The starting design was a 63-residue minibinder, modelled with its third and fourth helices and their neighbouring loops lying against an XRE family antitoxin from Lactobacillaceae.

Target: MSYIADYTNSYDIRGQRITITAPARFDENTGKVIADLELDDHAAKLALEKYRRKFDIISPTDLKTLRHHWNFSQEKFAEFLGWNVATIALYEAGALPSISDNRLLKILIKNPKLMEKFIEDSEKEEL

Starting binder: MSKKLTKEELKKLFEKNPDLIEKIQKKQGMTEDELIEAGAKQPGYSARFFIIILRELLKLKKQ

Modelled complex:
Amino acid sequence: MSYIADYTNSYDIRGQRITITAPARFDENTGKVIADLELDDHAAKLALEKYRRKFDIISPTDLKTLRHHWNFSQEKFAEFLGWNVATIALYEAGALPSISDNRLLKILIKNPKLMEKFIEDSEKEEL
Amino acid sequence: MSKKLTKEELKKLFEKNPDLIEKIQKKQGMTEDELIEAGAKQPGYSARFFIIILRELLKLKKQ
Repeated sequence: MSYIADYTNSYDIRGQRITITAPARFDENTGKVIADLELDDHAAKLALEKYRRKFDIISPTDLKTLRHHWNFSQEKFAEFLGWNVATIALYEAGALPSISDNRLLKILIKNPKLMEKFIEDSEKEEL
Repeated sequence: MSKKLTKEELKKLFEKNPDLIEKIQKKQGMTEDELIEAGAKQPGYSARFFIIILRELLKLKKQ
């Protein structure tokens, strides 16, 4: 028999210790935490979200908003950036961007005129 | 310095999770090599976190 209760756990993300309290499954007889795929994934996702907020990392929502604002599919946006489409898809699924990718994406979000220029230049290269 | 999962580590991880990788390839239209290359760019978290992200990717619609 098992039960669900709050469990405080620590995660190592990029060398940073991130502490999260979230529901976990416990063995009724031993009182020890046991594996539960859905609960454990949820707790790990909270840790990634906390890391993202703490270190000013672009969110999946911010990335989707940027891409949709300029009418890009994931494939077209990856092509525009010179990236593998799986990179965009993973970032929108919650993967933490590299430091350099995060900086680039944040600059593009903040500078729509720069983005317009890059789009114009990319269209010329197709000729 | 943050460590990245190597391509060899990712190949081994994918071998342990063949159903997940197959579903992602079919639903998202991505090859295993594309996923390995993108995963190898990402510094500083464990194979377990990467599997969690792959499960999240499977939940998303192709865009």

All structures and binding outcomes here were computed, not measured. On the binder's fourth helix, Phe49 sat among the target's Tyr11, Ile13, Ala44 and Leu48, while Arg55 and Glu56 formed salt bridges with target Asp41 and Lys45. The third helix rested against target Asn84, Ala86 and Thr87.

After E37L+P43S, the binder showed a large predicted loss in affinity relative to the start. Glu37 had only grazed target Asn84, whereas the loop residue Pro43 had leaned on target Ser98 and hydrogen-bonded through its backbone to Arg14. The variant could not be placed reliably, so lost loop rigidity is only a possible explanation.

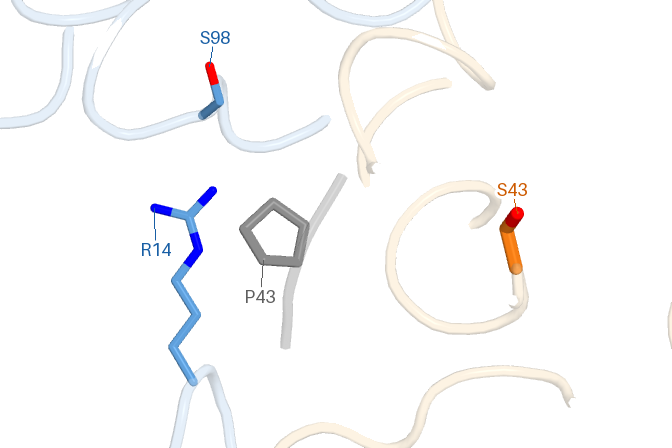
P43S overlaid on the earlier pose near target Arg14 and Ser98, with the old side chain gray, the new one orange and target residues blue. Dashes in these pictures mark polar contacts in a single prediction; only those that persist from model to model count as bonds in the text.

Against the start, E34T+A38H lost on predicted affinity. In the third helix, Thr34 gave up the backbone hydrogen bond to target Asn84, and His38 traded target Ala86 for Leu90. The salt bridge from binder Lys41 to target Asp101 also disappeared, suggesting that the helix had shifted.

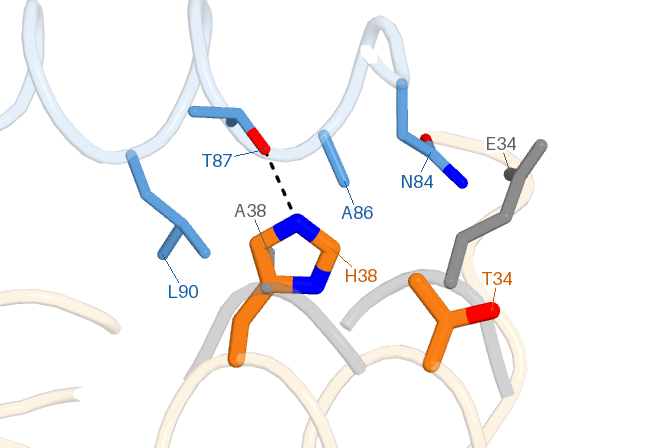
E34T and A38H beside target Asn84, Ala86, Thr87 and Leu90.

According to the prediction, M30Y+A38T made the starting binder worse at holding the target. Tyr30 and Thr38 added hydrogen bonds to target Gln74 and Thr87, respectively, but the binder's terminal Gln63 lost its backbone pairing with Gln74. The new bonds apparently did not repay what was disturbed.

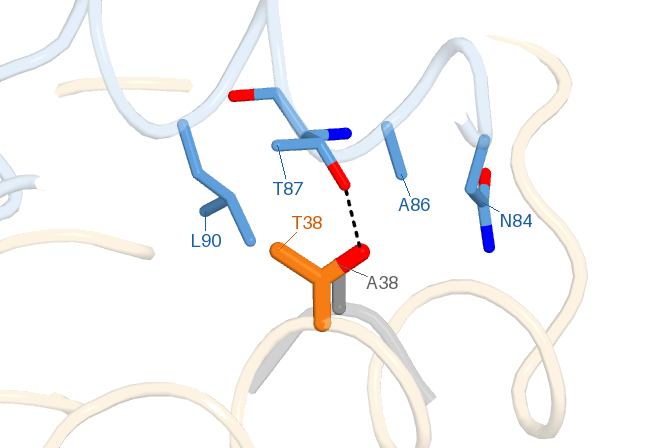
A38T near target Asn84, Ala86, Thr87 and Leu90.

E34S+R48F brought a large computed gain in affinity over the start. Arg48 in the fourth helix had lacked a stable partner, whereas Phe48 settled against target Tyr11 and Ala44, extending the hydrophobic patch around binder Phe49. Ser34 kept the backbone bond to target Asn84, and binder Gln42 gained a hydrogen bond to target Tyr91. Both mutations were carried forward, with the credit undivided.

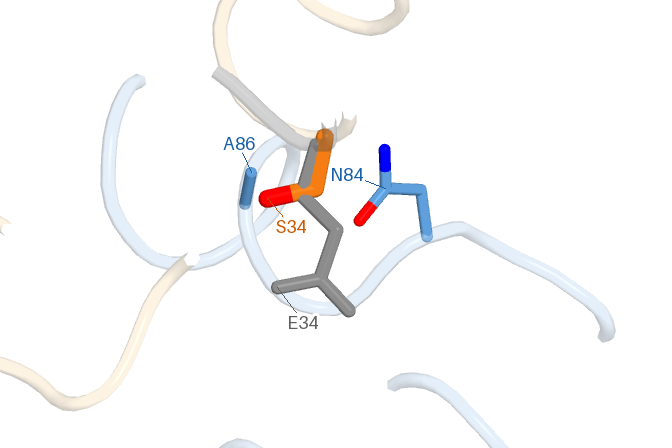
E34S next to target Asn84 and Ala86.

Against this new best design, A38K+I52E lost heavily on predicted affinity. Ala38 had fitted against target Ala86 and Thr87, and Ile52 against target Asp41. No dependable pose emerged, but a long lysine could have crowded the first site, and a glutamate could have been repelled at the second.

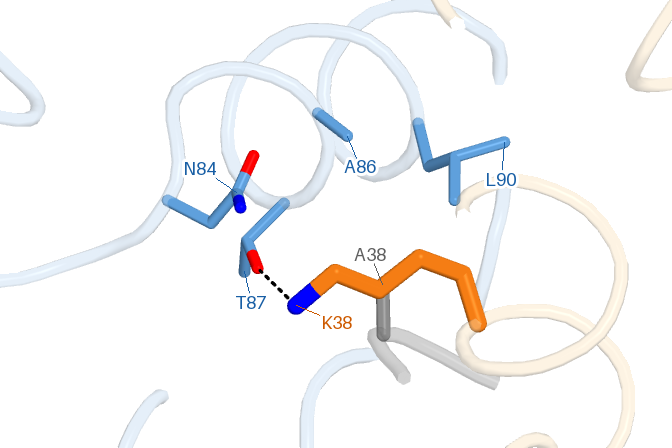
A38K with target Asn84, Ala86, Thr87 and Leu90.

In the model, M30E+K62R left the binder worse at holding the target than the best design so far. Met30 had covered target Ala86 and Ala89, a nonpolar surface ill suited to a carboxylate, and Glu30 reached only Ala86. Binder Gln42 also let go of target Tyr91, while position 62 made no lasting contact either way.

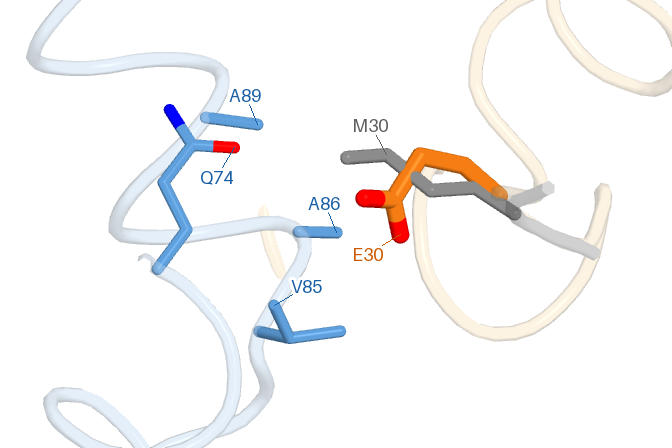
M30E near target Gln74, Val85, Ala86 and Ala89.

After E56K+L60K, predicted affinity fell below that of the best design so far. The salt bridge from Glu56 to target Lys45 became a meeting of two positive charges, and Lys60, though still touching target Ala93, came close to target Lys64. Repulsion plausibly hurt at both sites.

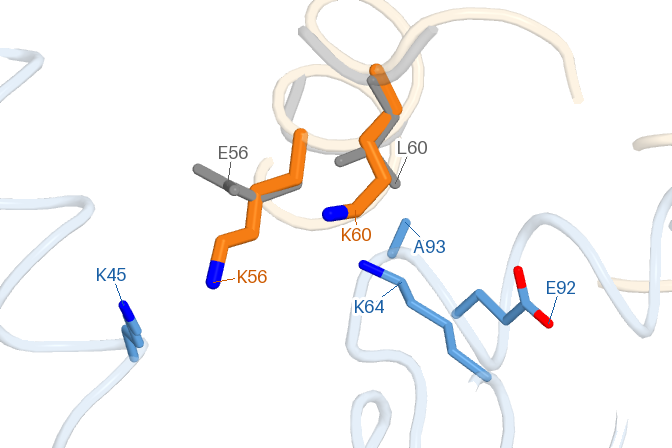
E56K and L60K among target Lys45, Lys64, Glu92 and Ala93.

The F49D+K62I design lost to the best so far by a wide margin in computed affinity. Asp49 abandoned the phenylalanine's hydrophobic site and merely brushed target Asp12, and neighbouring binder Phe48 lost its packing too. Ile62 found new contacts with target Gln74 and Ala89, evidently too little to compensate.

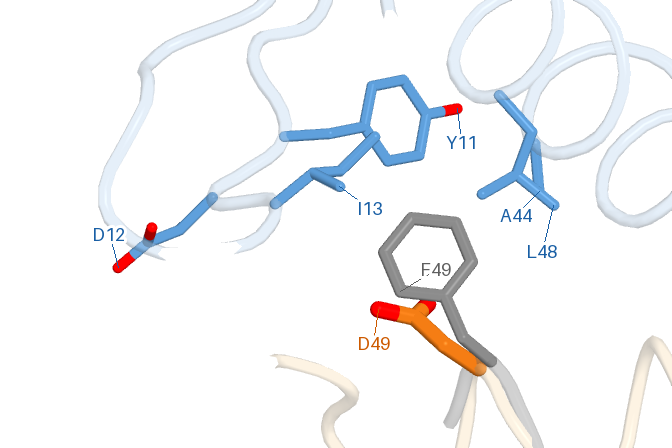
F49D with target Tyr11, Asp12, Ile13, Ala44 and Leu48.

A38Y+E56Q was predicted to hold the target far less well than the best design so far. Tyr38 reached target Leu90 and Tyr91, but binder Ser34 and Gln42 lost their hydrogen bonds to the target, as if the ring had wedged that region away. Gln56 kept only glancing contacts in place of the salt bridge.

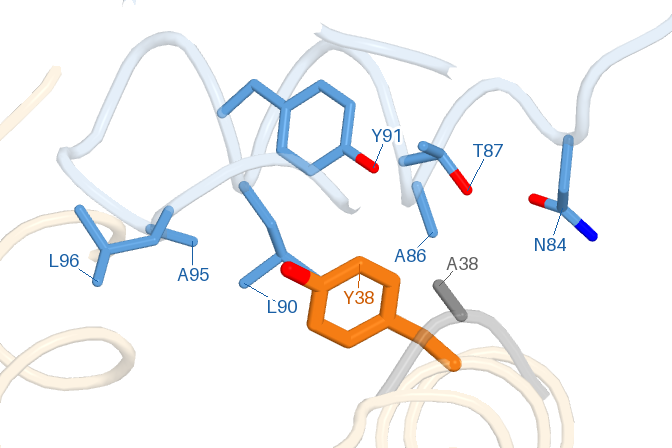
A38Y near target Ala86, Thr87, Leu90 and Tyr91.

With Q42L+L60M, the binder gained predicted affinity over the best design so far. Leu42 gave up the hydrogen bond to target Tyr91 but still lay against it, and Met60 touched target Glu92 as well as Ala93. Leucine suits an aromatic neighbour and methionine has a longer reach, so either loop mutation may have helped. Both were kept.

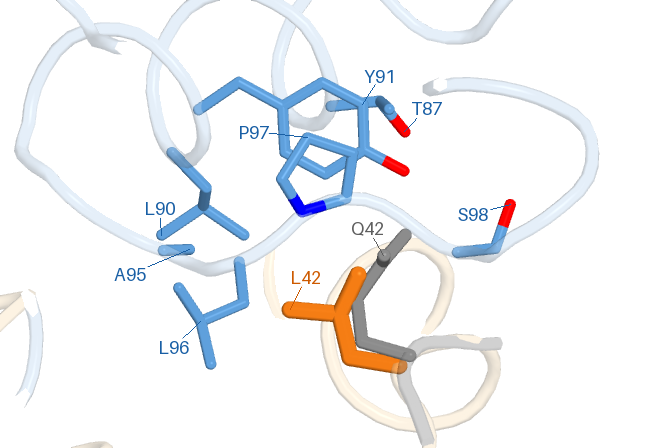
Q42L beside target Tyr91, with Leu90, Leu96 and Ser98 nearby.

Against that updated design, A40S+E56Q roughly tied on predicted affinity. Position 40 stayed out of the interface, while Gln56 replaced the salt bridge to target Lys45 with a hydrogen bond and remained against Ala93. A neutral polar partner therefore seemed sufficient, although neither mutation was adopted from this design.

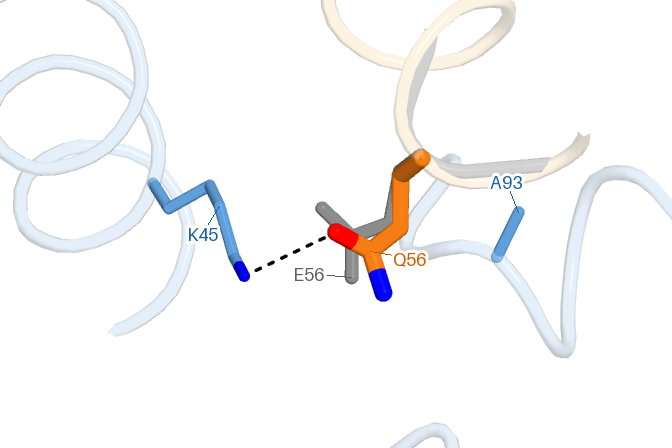
E56Q beside target Lys45 and Ala93.

By the calculation, I53L+E56W made the best design so far much worse at holding the target. Ile53 had spanned target Ala93, Gly94 and Ala95, but Leu53 kept only Ala95. Trp56 spread onto target Leu48 and Gly94 without a polar bond to Lys45, and binder Gln63 lost its hydrogen bonds. The altered branching and added bulk may have spoiled a close fit.

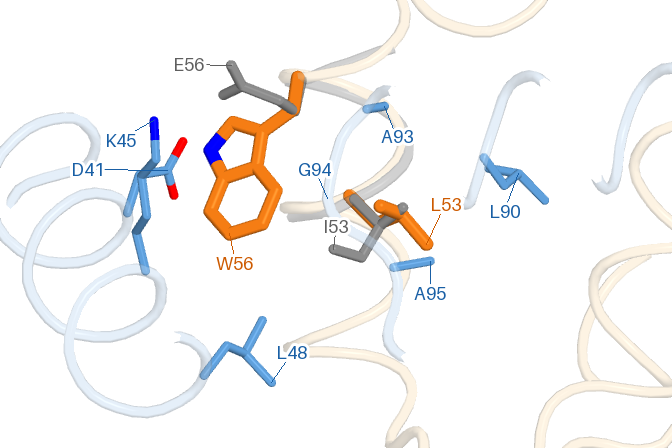
I53L and E56W near target Lys45, Leu48, Ala93, Gly94 and Ala95.

S34E+M60K produced a loss in modelled affinity relative to the best design so far. Glu34 preserved the backbone bond to target Asn84, but Lys60 only skimmed target Glu92 and Ala93, where methionine had rested. Binder Gln63 also lost its bond to target Arg67, consistent with a loosened tail.

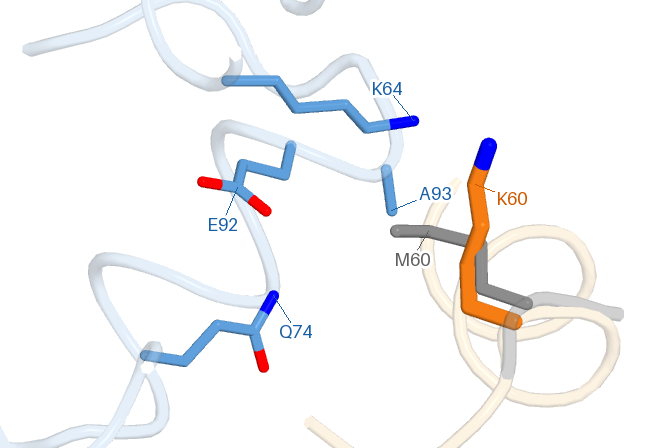
M60K with target Lys64, Gln74, Glu92 and Ala93.

Compared with the best design so far, F49D+L57E lost badly on expected affinity. Asp49 had no persistent partner, and binder Phe48 again came away from the target. Glu57 scarcely reached target Ala89 and Ala93, which leucine had covered. Both sites probably offered too little to repay stripping water from a charge.

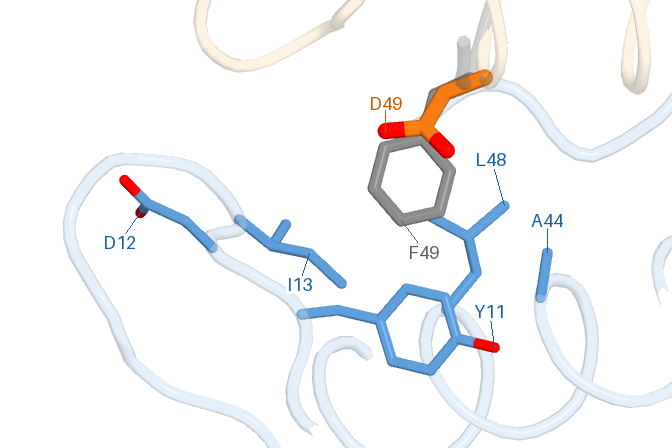
F49D shown against target Tyr11, Ile13, Ala44 and Leu48.

The prediction made L42Y+F50P far poorer at holding the target than the best design so far. Leu42 and Phe50 had contacted target Tyr91 and Leu90, respectively, and the variant's placement was too uncertain to read new contacts. Proline may have distorted the fourth helix, though the larger tyrosine could also have contributed.

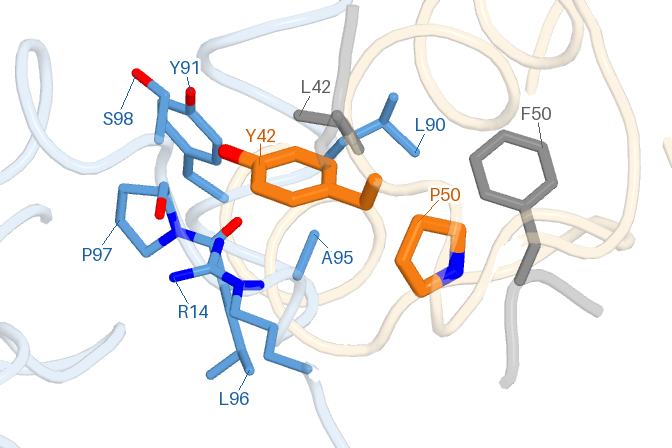
L42Y and F50P overlaid on the earlier pose near target Leu90, Tyr91 and Leu96.

After A38N+L42V, computed affinity dropped far below that of the best design so far. Asn38 hydrogen-bonded to target Thr87, but binder Ser34 lost its bond to target Asn84. Val42, perhaps too short, left target Tyr91 and made only faint contact with Leu96.

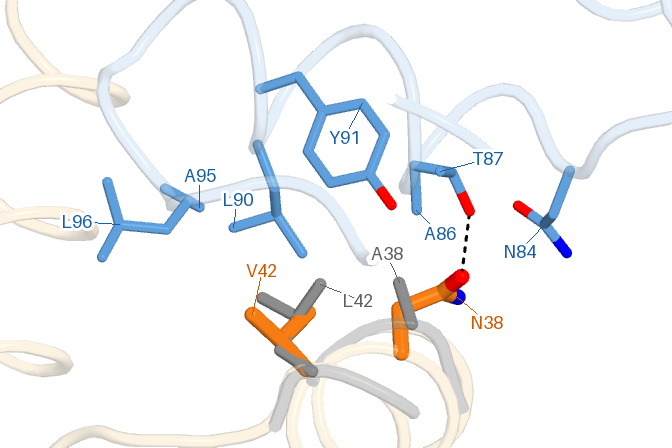
A38N and L42V among target Asn84, Thr87, Tyr91 and Leu96.

Against the best design so far, Y45M+E56Q won on predicted affinity, and both mutations were kept. Binder Tyr45 had touched target Ala95 and Leu96 and bonded to the latter's backbone, whereas Met45 touched only Ala95. Gln56 again exchanged the salt bridge with target Lys45 for a hydrogen bond. The earlier tie involving E56Q hints that methionine mattered, but the contacts do not explain the gain.

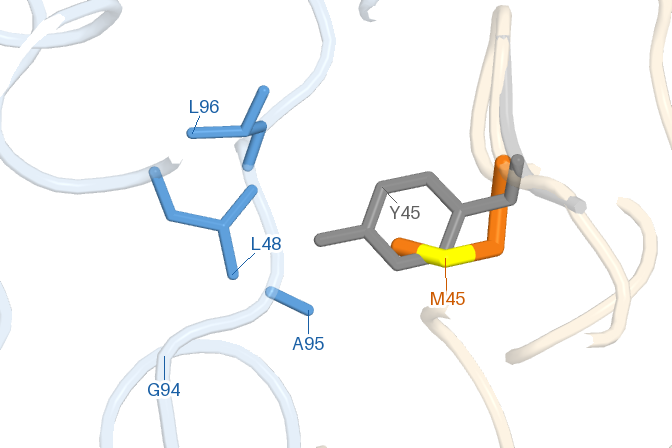
Y45M near target Leu48, Gly94, Ala95 and Leu96.

That made E34S+Q42L+Y45M+R48F+E56Q+L60M the best design overall, with a confidently modelled interface and much better predicted binding than the start.

Final binder: MSKKLTKEELKKLFEKNPDLIEKIQKKQGMTEDSLIEAGAKLPGMSAFFFIIILRQLLKMKKQ

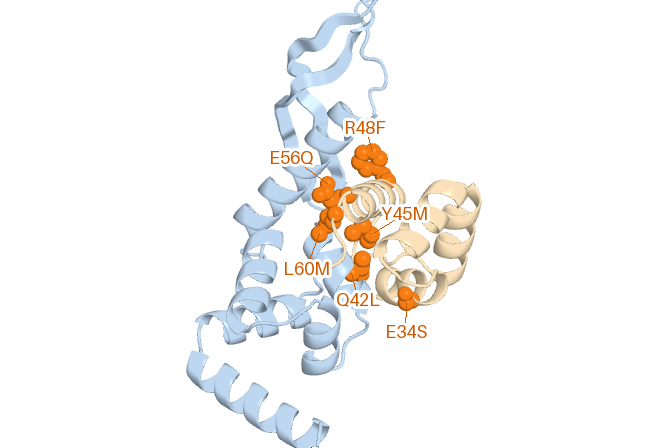
The final complex, with the target pale blue, the binder pale orange and side chains that differ from the start as orange spheres.

For this target, the predictions favor a hydrophobic face on the binder's fourth helix: Phe48 and Phe49 at the target's Tyr11 and Ala44 patch, with Phe50, Ile53 and Leu57 along the target stretch from Ala89 to Ala95. Beside that face, they favor Arg55 opposite target Asp41, and glutamine or glutamate at position 56 opposite target Lys45. The binder's loops did best with Leu42, Pro43 and methionines at 30, 45 and 60, and its third helix with Ser34 and a small Ala38.

The predictions argue against charges on the nonpolar contacts, lysines facing target lysines, and proline within the fourth helix. Every design that enlarged binder position 38 also lost, even when it added hydrogen bonds, and several losing designs loosened binder Gln63 from target Arg67 or Gln74. Because the mutations came in pairs, each single-position preference remains an inference.